User: I'm trying to understand one binding site and what it asks of a small helical binder. The chemistry looks awkward. Y117, V136, I138 and F141 offer the binder greasy surface, while D37, D39, D68, E78 and E112 bring negative charge, and K44 and K66 bring positive charge. One small protein has to bury the first group without leaving the others unsatisfied. The target is a DUF2147 domain-containing protein from Oleispira.

Target sequence: MKFIHTVALLFGFMFSFFLANTAHAQDPALGSWHTVDDDTGEIKSLVVLSLAEDGTMVGIIKKVLKKDAASDLCDQCEGDKKDQPIEGMQFIWGVERTGKGEWENGQILDPESGTVYTSNITISDDPNELEVRGYVGISLFGRSQTWQRIEVK

The binder is a 69-residue minibinder with two helices joined by a loop.

Starting binder: SGEYTEEQLKVMRSIEKLKEMLRKQEARAAAEGGEEASSGSYSFINNAIAFLREMIAGNEAYLAELLAQ

Predicted structure:
């Protein structure tokens, strides 16, 4: 029971944790995207899609790019998000991976209306395009947007 | 029969949820000074109302098909 054996065990645990964490960072749907208004083609925001601890996708609004934003706050939101800043907000959560670049049954918040939809998120045939579908109940009657990948150093 | 299938019930619950969401957005539109807002692309309330109405119409058409079987 020497001090050297204790140090070796701690080092081994840290190494194992690092290896486990890198396995999920490579899904093509993760990363930085421009969200796009499906009616006008206007770029609305910069978002980051990343992996949560439970293996689901989450999304954070990094920057609002739309010039005519009605508010800096989610004043139409409910619960924890009511009157919170839109920049930095987690607006996508609980999206379950069903395959490479295929994610389903999550939630997406529209911070302007405060409305939460079910969301499926799929990488397109063009890996620089992300298909984001929002719906309630039956996905057939939802709407899809195409988001554009952005390289952020 | 007076019984609905599981799928029919699921679609009915979805329509009810959608109608509640629509009523909420319509109430917000009324509070914002109403219907004089143009049907422009800048009105997030009008965009949400339009989308909810489209989903309701689609789900109602689908329910009608399920009930006709």

Advisor: One caution first: every effect on binding given here comes from a structure prediction model, as do the structures, and nothing has been measured in a laboratory. In the starting model, the binder's helix 1 lays K17, L18 and M21 on the target's V136, and K24 pairs with E78. Q25 and R28 hydrogen-bond near S113 and Q76. The loop places F44 against A70 and E112. Helix 2 brings F51 to Y117, G142 and R143, M55 to Y117 and Y135, and Y62 to F141. This is the first parent.

User: The first candidate carries three changes: K24Y, F44Q and F51W. They replace the salt bridge to E78, the loop aromatic on A70 and E112, and the helix 2 aromatic on Y117, G142 and R143. Stronger binder, weaker binder, or no change?

Advisor: Weaker binder, by a wide margin, in the prediction. The model finds no placement it trusts, so there are no new contacts to read. A plausible reason is that K24Y gives up a charge facing E78 while F44Q gives up a greasy ring, but the three changes can't be separated. The parent stays.

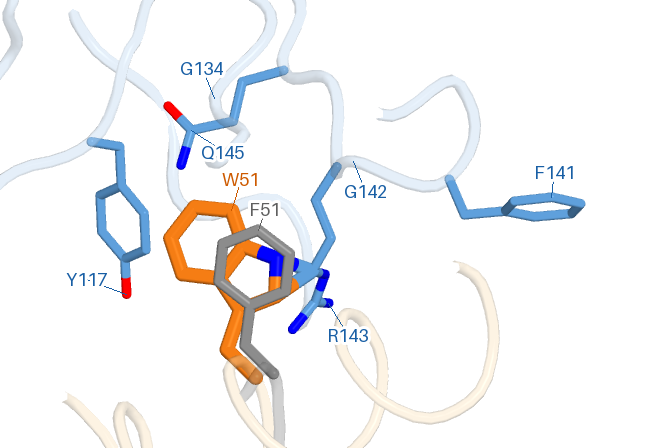
F51W on the binder, with the old side chain gray, the new one orange, and target residues Y117, G142, R143 and their neighbors blue. In every panel, a dashed line is a polar contact in that particular model; a bond that most other predictions lack is treated as absent in the text.

User: For my notes, what is the expected effect of F44H together with M55I? F44 touches A70 and E112, and M55 packs against Y117 and Y135.

Advisor: Expected to diminish binding, strongly. Again the model commits to no arrangement, so the new contacts are unknown. Histidine is more polar than phenylalanine, which may suit F44's packing role poorly, but M55I changes at the same time and the blame can't be assigned. The parent is unchanged.

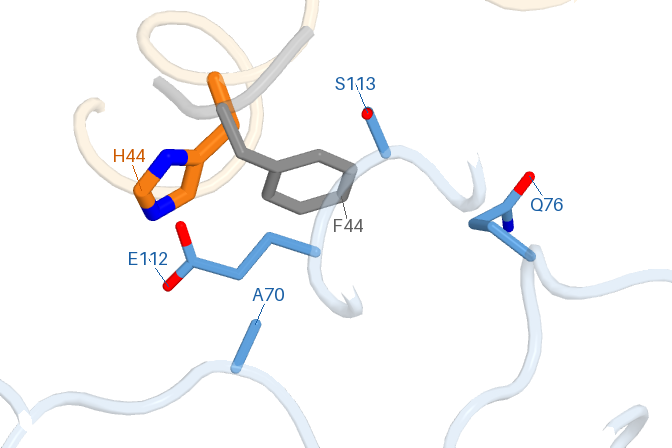
F44H on the binder's loop, near target residues A70, Q76, E112 and S113.

User: Say we engineer A37S, M55K and N59K into the parent. A37 has no steady contact, M55 packs on Y117 and Y135, and N59 only grazes V136, I138 and F141. Gain, loss, or no real change?

Advisor: A large predicted loss. No trustworthy pose emerges here either. Two lysines facing a largely greasy surface would have to bury charge, which is a likely cost, though the model doesn't show which change matters most. The parent stays.

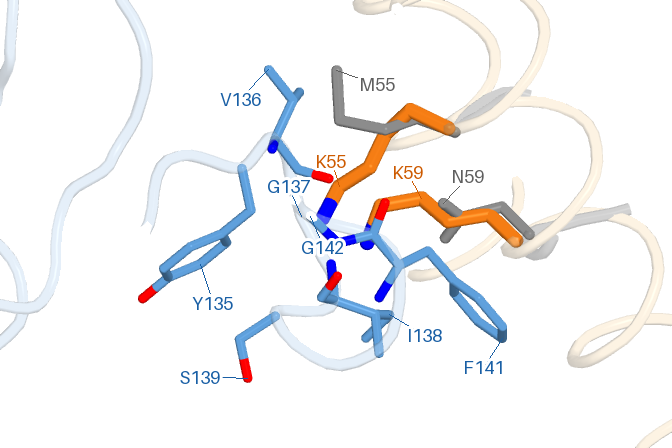
M55K and N59K laid onto the earlier design's pose, near target residues Y135, V136, I138 and F141.

User: Now S39H with A48P. S39 has no steady partner, and A48 lightly touches S113 and Y117. Which bin: stronger, weaker, or unchanged?

Advisor: Stronger binder, the model predicts. The pose shifts. P48 packs on S113, and H39 lightly touches K66 and D68. Nearby, G40's backbone bonds to K44, and S41 hydrogen-bonds to the backbone of K66 while its own backbone bonds to D68. F44 leaves A70 and E112, and M55 leaves Y117. The richer loop contacts may explain the gain, but the two changes share the credit. This candidate becomes the parent.

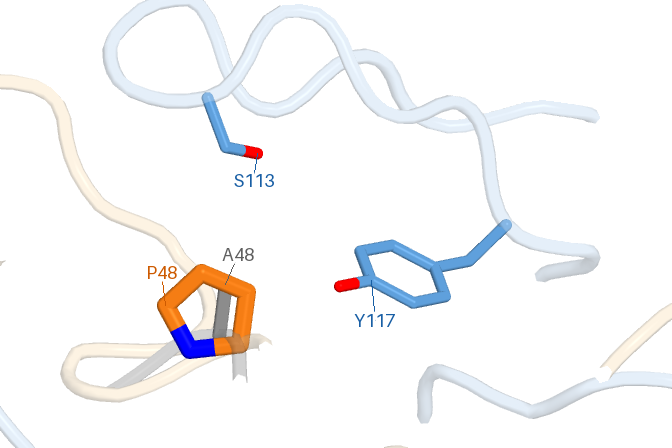
A48P at the start of the binder's helix 2, with target residues S113 and Y117.

User: What should I write down as the expected effect of E32D plus F51Y? E32 brushes Q76, and F51 packs on Y117, G142 and R143.

Advisor: Expected to diminish binding. D32, one carbon shorter, loses its light touch on Q76. Y51 still packs on Y117 and R143 and hydrogen-bonds to the backbone of G134, but its packing on G142 is gone. The extra hydrogen bond evidently doesn't pay for the rest in the model, though this pair doesn't show which change costs more. The parent holds.

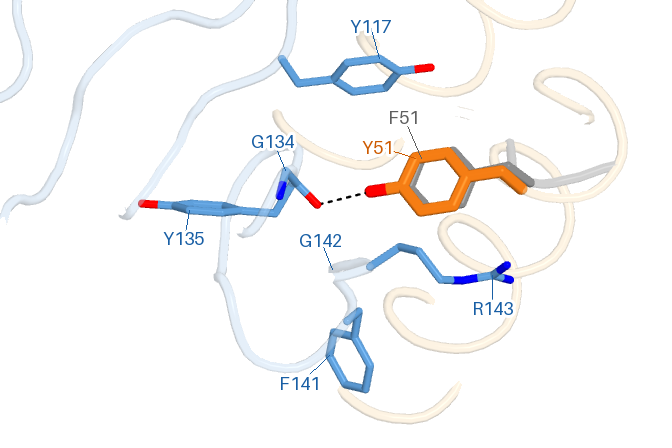
F51Y on the binder's helix 2, near target residues Y117, G134, G142 and R143.

User: Suppose we make a single change, G58Y. The glycine barely reaches F141. Gain, loss, or no real change?

Advisor: Gain, by prediction. Y58 packs on F141, where glycine had no side chain to offer. S41 loses a hydrogen bond to the backbone of D68, yet the candidate still comes out ahead. With only one change, the likely reason is the added aromatic surface against F141. G58Y joins the parent.

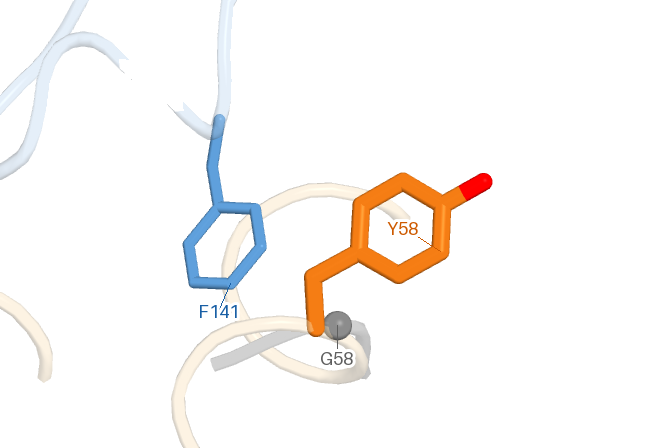
G58Y on the binder's helix 2, facing target residue F141.

User: Next, M21Q alone. In this parent M21 packs on Y117 and V136. Stronger, weaker, or no change?

Advisor: Weaker binder, and much weaker, according to the model. Q21 only grazes T115 and V136, and K17 also stops packing on V136. E54 gains a salt bridge with R143, which doesn't make up the difference. The simplest inference is that a polar side chain replaces a greasy one against V136. The parent stays.

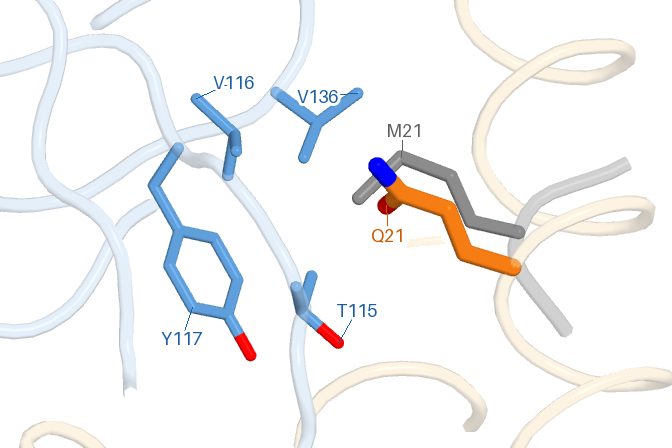
M21Q on the binder's helix 1, near target residues T115, Y117 and V136.

User: I need a short answer on H39S, I45F and N59L together. H39 now hydrogen-bonds to D37, packs on D39 and bonds to K66 through its backbone. I45 bonds to D110 through its backbone and packs on Y117 and R143. N59 packs on F141.

Advisor: Expected to diminish binding, by a lot. S39 keeps only a faint touch on E112. F45 packs on Y117, G134 and R143 but loses the backbone bond to D110. L59 still packs on F141. The smaller serine can't cover what histidine did, which may be part of the cost, but three changes are mixed here. The parent is kept.

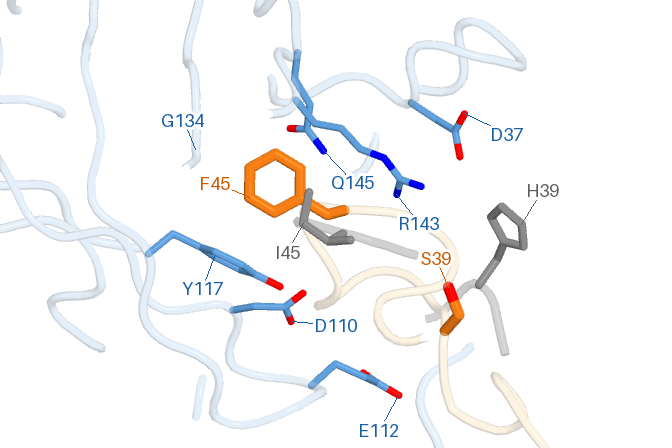
H39S and I45F on the binder's loop, near target residues D37, D110, Y117 and R143.

User: Say we engineer L18I, S43A, F44Y and Y62Q. L18 packs on V136. S43 bonds to K44 through both backbone and side chain, and packs on E112. F44 sits among I108, D110, Y117, V132, G134 and Q145, with backbone bonds to D110 and Q145. Y62 packs on I138 and F141.

Advisor: A large loss is predicted. I18 still packs on V136, and Y44 keeps its pocket while adding hydrogen bonds to the backbones of V132, G134 and R143. But A43 keeps only the backbone bond to K44, and Q62 has no steady contact. Losing S43's hydroxyl and Y62's ring are both plausible costs, and neither is isolated. The parent stays.

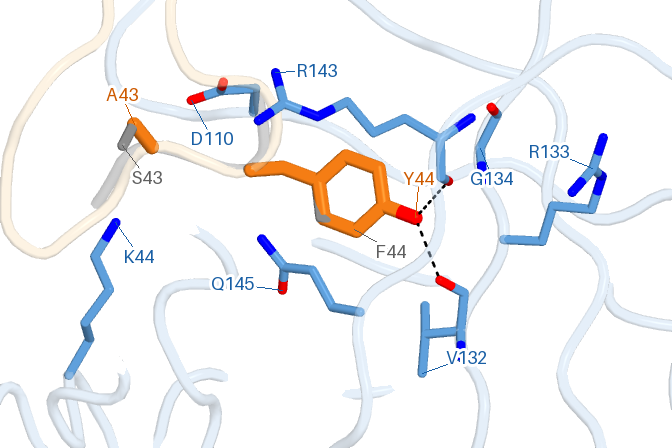
S43A and F44Y on the binder's loop, near target residues K44, D110, V132, G134 and Q145.

User: And K17E with Y62Q? K17 packs on V136, and Y62 on I138 and F141. Stronger, weaker, or the same?

Advisor: Weaker binder, in the prediction. E17 barely meets V136, and Q62 again finds no steady partner. N59 also leaves F141, and the loop loses S41's packing on K66 and S43's side-chain bond to K44. E54 gains a salt bridge with R143. Glutamine lacks the ring that tyrosine lays on F141, a likely part of the loss, but K17E changes too. The parent remains.

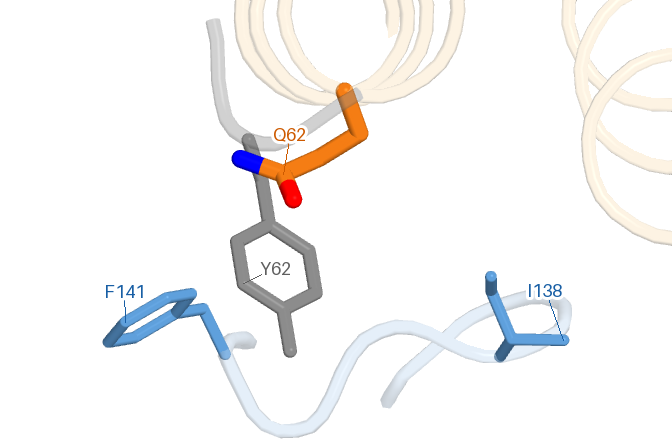
Y62Q on the binder's helix 2, with target residues I138 and F141.

User: What effect is expected from L18A, G40S and M55V? L18 packs on V136, G40 offers a backbone bond to K44, and M55 packs on F141.

Advisor: Expected to enhance binding. S40 keeps the backbone bond to K44, packs on A69 and hydrogen-bonds to E112. R28 gains a salt bridge with E112, V55 still packs on F141, and A18 only brushes V136. N59 and Y62 lose packing on F141, and S43 its side-chain bond to K44. New polar partners for E112 may drive the gain, but the three changes share it. They are carried into the parent.

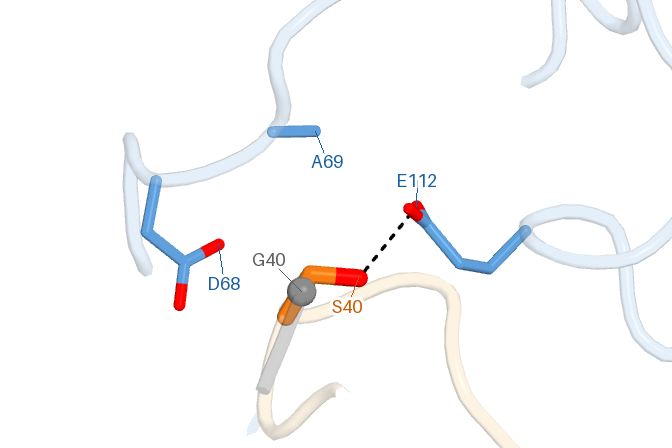
G40S on the binder's loop, near target residues D68, A69 and E112.

User: Let me put M21Q into this new parent, again by itself. M21 still packs on Y117 and V136. Gain, loss, or no real change?

Advisor: Loss, the model says, though not a drastic one. Q21 packs on T115, V55 picks up V136, and N59 hydrogen-bonds to the backbone of V136. Against that, K17 leaves V136 and S38 leaves E112. The likely cost is again the greasy contact that methionine made. The parent stays.

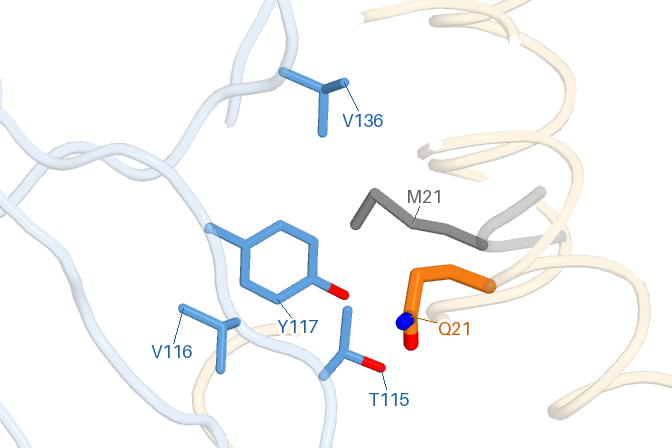
M21Q on helix 1 of the updated binder, near target residues T115, Y117 and V136.

User: Then S14D, S40A, F44Y and N59P. S14 hydrogen-bonds to the backbone of I138. S40 bonds to K44 through its backbone and to E112, and packs on A69. F44 fills the same pocket as before, and N59 barely touches I138. Which bin?

Advisor: Weaker binder, by a wide margin, as modelled. D14 packs on G137 without the old hydrogen bond. A40 keeps only its backbone bond to K44. Y44 keeps its packing and adds bonds to the backbones of V132, G134 and R143, while P59 packs on F141. Alanine can't make S40's side-chain bond to E112, a plausible cost among four mixed changes. The parent holds.

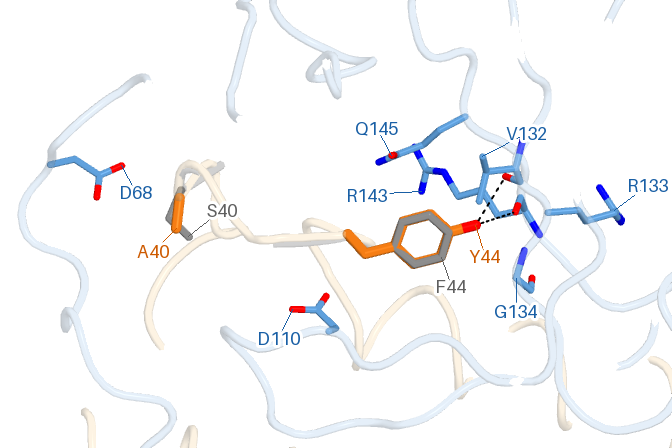
S40A and F44Y on the binder's loop, near target residues D68, D110, V132, G134 and R143.

User: In brief, what is expected of Q25K, H39G, I49P and Y58A? Q25 hydrogen-bonds to T115 and to the backbone of S113. H39 bonds to D37 and packs on D39 and T40. I49 has no steady contact, and Y58 packs on L140 and F141.

Advisor: Expected to diminish binding, severely. The model reaches no dependable pose, so no contacts can be compared. H39G and Y58A both strip away side chains that were in contact, and proline at 49 could disturb the helix. Any of these may contribute. The parent is unchanged.

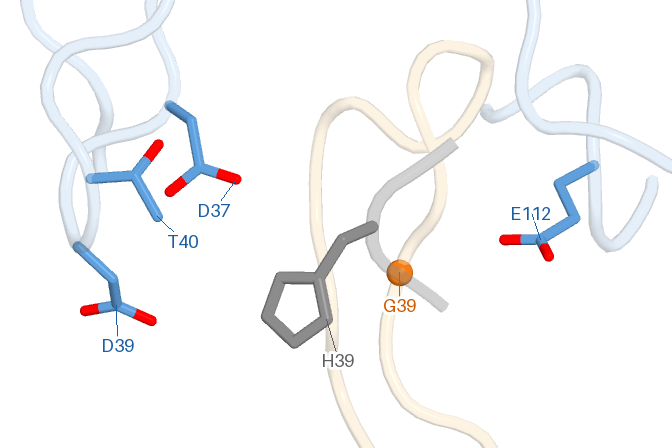
H39G on the binder's loop, near target residues D37, D39, T40 and E112.

User: Suppose we engineer Q8E, E20R, M21Q and Y58G. Q8 and E20 have no steady contact, M21 packs on Y117 and V136, and Y58 packs on L140 and F141. Gain, loss, or neither?

Advisor: Gain, in the prediction. R20 forms a salt bridge with E78. Q21 hydrogen-bonds to E78 and T115 and packs on T115. A18 now packs on V136, and K24 bonds to the backbone of Q76. G58 barely reaches F141, and E8 touches nothing steadily. Positive charge beside E78 is the likeliest help, but the four changes arrive together. All four enter the parent, so position 58 is glycine again.

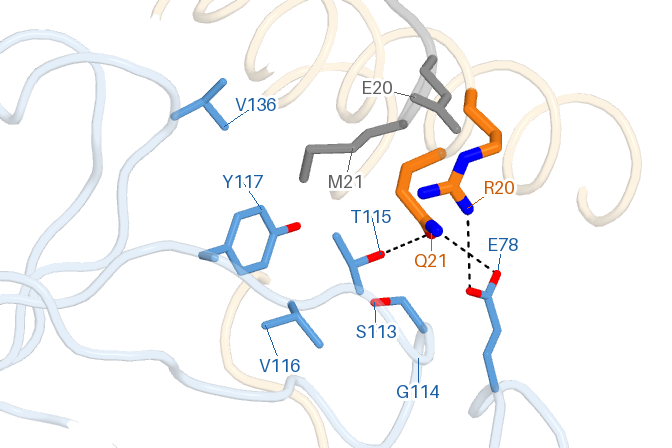
E20R and M21Q on the binder's helix 1, near target residues E78, T115, Y117 and V136.

User: S43T with F51L next. S43 bonds to K44 through backbone and side chain and packs on E112. F51 packs on Y117, G142 and R143. Stronger, weaker, or unchanged?

Advisor: Weaker binder, the model predicts. T43 keeps just the backbone bond to K44. L51 touches the same three residues, but without an aromatic ring. A18 leaves V136, Y42 leaves P111, and E54 gains a salt bridge with R143. The lost ring and the lost side-chain bond are both reasonable suspects. The parent stays.

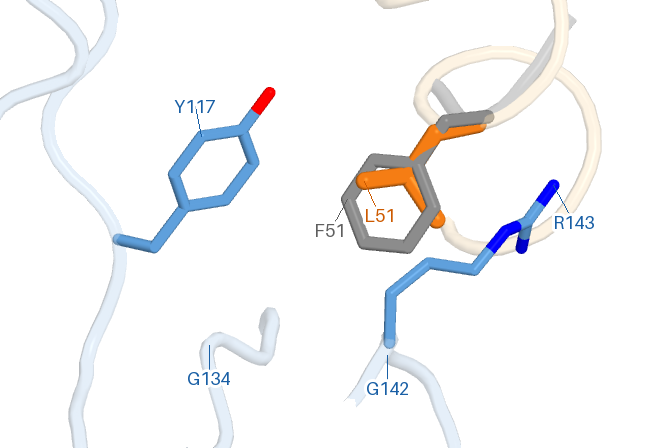
F51L on the binder's helix 2, near target residues Y117, G142 and R143.

User: What does Y62M do by itself? Y62 packs on I138 and F141.

Advisor: Expected to diminish binding. M62 still packs on both residues, and H39 gains a hydrogen bond to D37 and packing on T40, while S43 loses its side-chain bond to K44. The contacts alone don't settle it. One inference is that methionine lacks the aromatic ring tyrosine sets against F141. The parent holds.

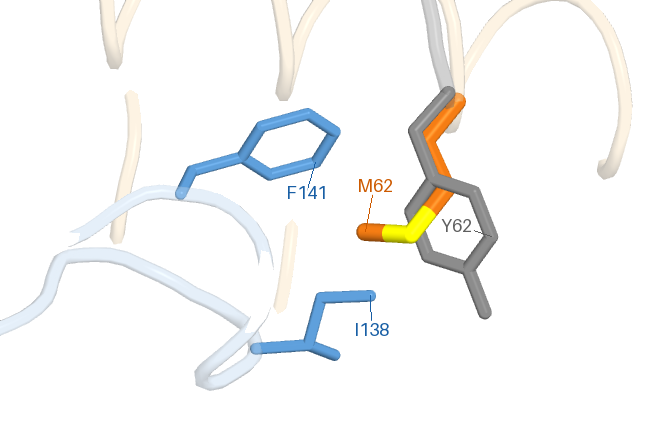
Y62M on the binder's helix 2, with target residues I138 and F141.

User: Say G58W and Y62V go in together. G58 barely touches F141, and Y62 packs on I138 and F141. Gain, loss, or no real change?

Advisor: Loss, and a large one, by prediction. W58 packs on F141, but V62 keeps only F141 and drops I138. Q21 loses its bond to E78, and S43 its side-chain bond to K44. Valine is smaller than tyrosine and has no ring, which may explain part of it, though W58 could also be at fault. The parent stays.

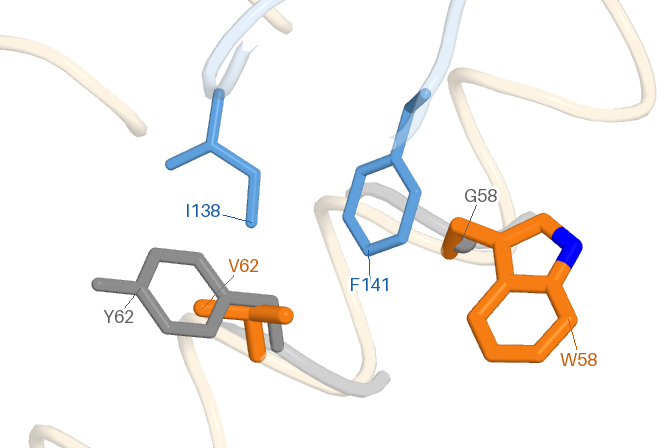
G58W and Y62V on the binder's helix 2, near target residues I138 and F141.

User: And F51Y alone, in this parent? F51 packs on Y117, G142 and R143. Which bin?

Advisor: Weaker binder, as predicted. Y51 keeps all three contacts and adds a hydrogen bond to the backbone of F141, and E54 gains a salt bridge with R143. But A18 leaves V136, Q21 loses E78, and Y62 leaves F141. The added hydroxyl may fit poorly at a position that mainly packs. The parent is kept.

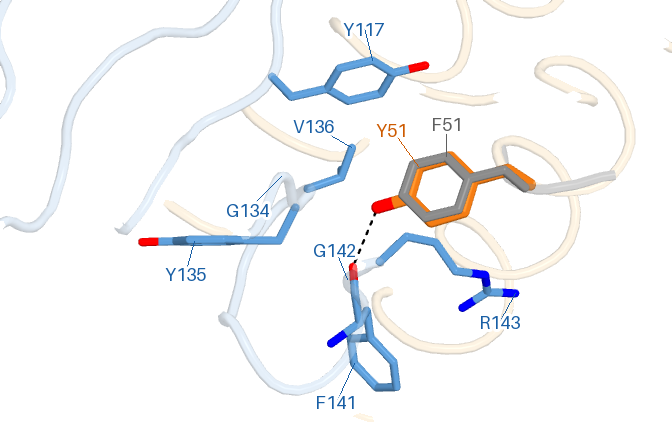
F51Y on helix 2 of the updated binder, near target residues Y117, F141, G142 and R143.

User: So which design stands as the best overall?

Advisor: The parent that came from Q8E, E20R, M21Q and Y58G. Relative to the start it carries Q8E, L18A, E20R, M21Q, S39H, G40S, A48P and M55V, and it is predicted to bind far better.

Final binder: SGEYTEEELKVMRSIEKAKRQLRKQEARAAAEGGEEASHSSYSFINNPIAFLREVIAGNEAYLAELLAQ

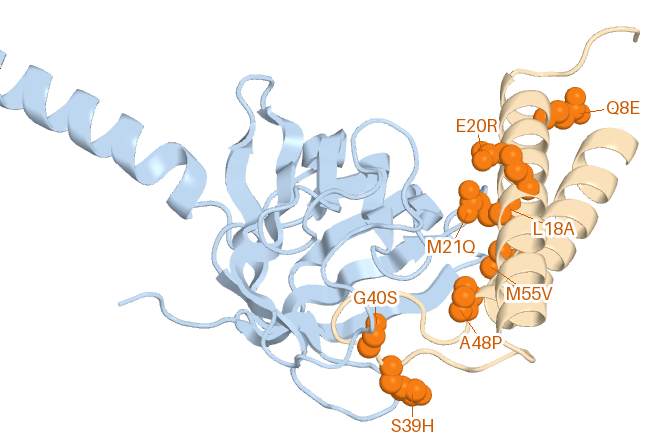
The whole final complex, with the target pale blue, the binder pale orange, and the side chains that differ from the start shown as orange spheres.

User: What does this target want from a binder, then?

Advisor: The predictions favor three zones, each with its own chemistry.

On helix 2, they favor aromatic rings at 51 and 62. F51 meets Y117, G142 and R143, and even tyrosine alone is predicted to weaken binding there. Y62 meets I138 and F141, and methionine alone does the same. Every other replacement tried at either position also loses, though in company. V55 and N59 add contacts with V136 and F141; lysines at both appear only in a losing trio. Position 58 is unsettled: tyrosine helps on its own in one parent, yet glycine returns in a later winning group.

On helix 1, they favor positive charge near E78, from R20 and K24, with Q25 at S113 and R28 at Q76 and E112. Position 21 depends on its surroundings: glutamine loses twice alone, then appears in a winning group beside R20.

In the loop, they favor small polar residues and a buried ring. S40 reaches E112, S41 reaches K66 and D68, and S43 reaches K44 and E112. Y42 packs among V64, A69 and I86, and F44 fills the pocket around I108, V132 and Q145. Replacements at 43 and 44 always lose, but never alone, so that lesson is softer.

What to avoid is trading greasy contact for a polar group just because it gains a hydrogen bond: F51Y gains one and is still predicted to bind less well.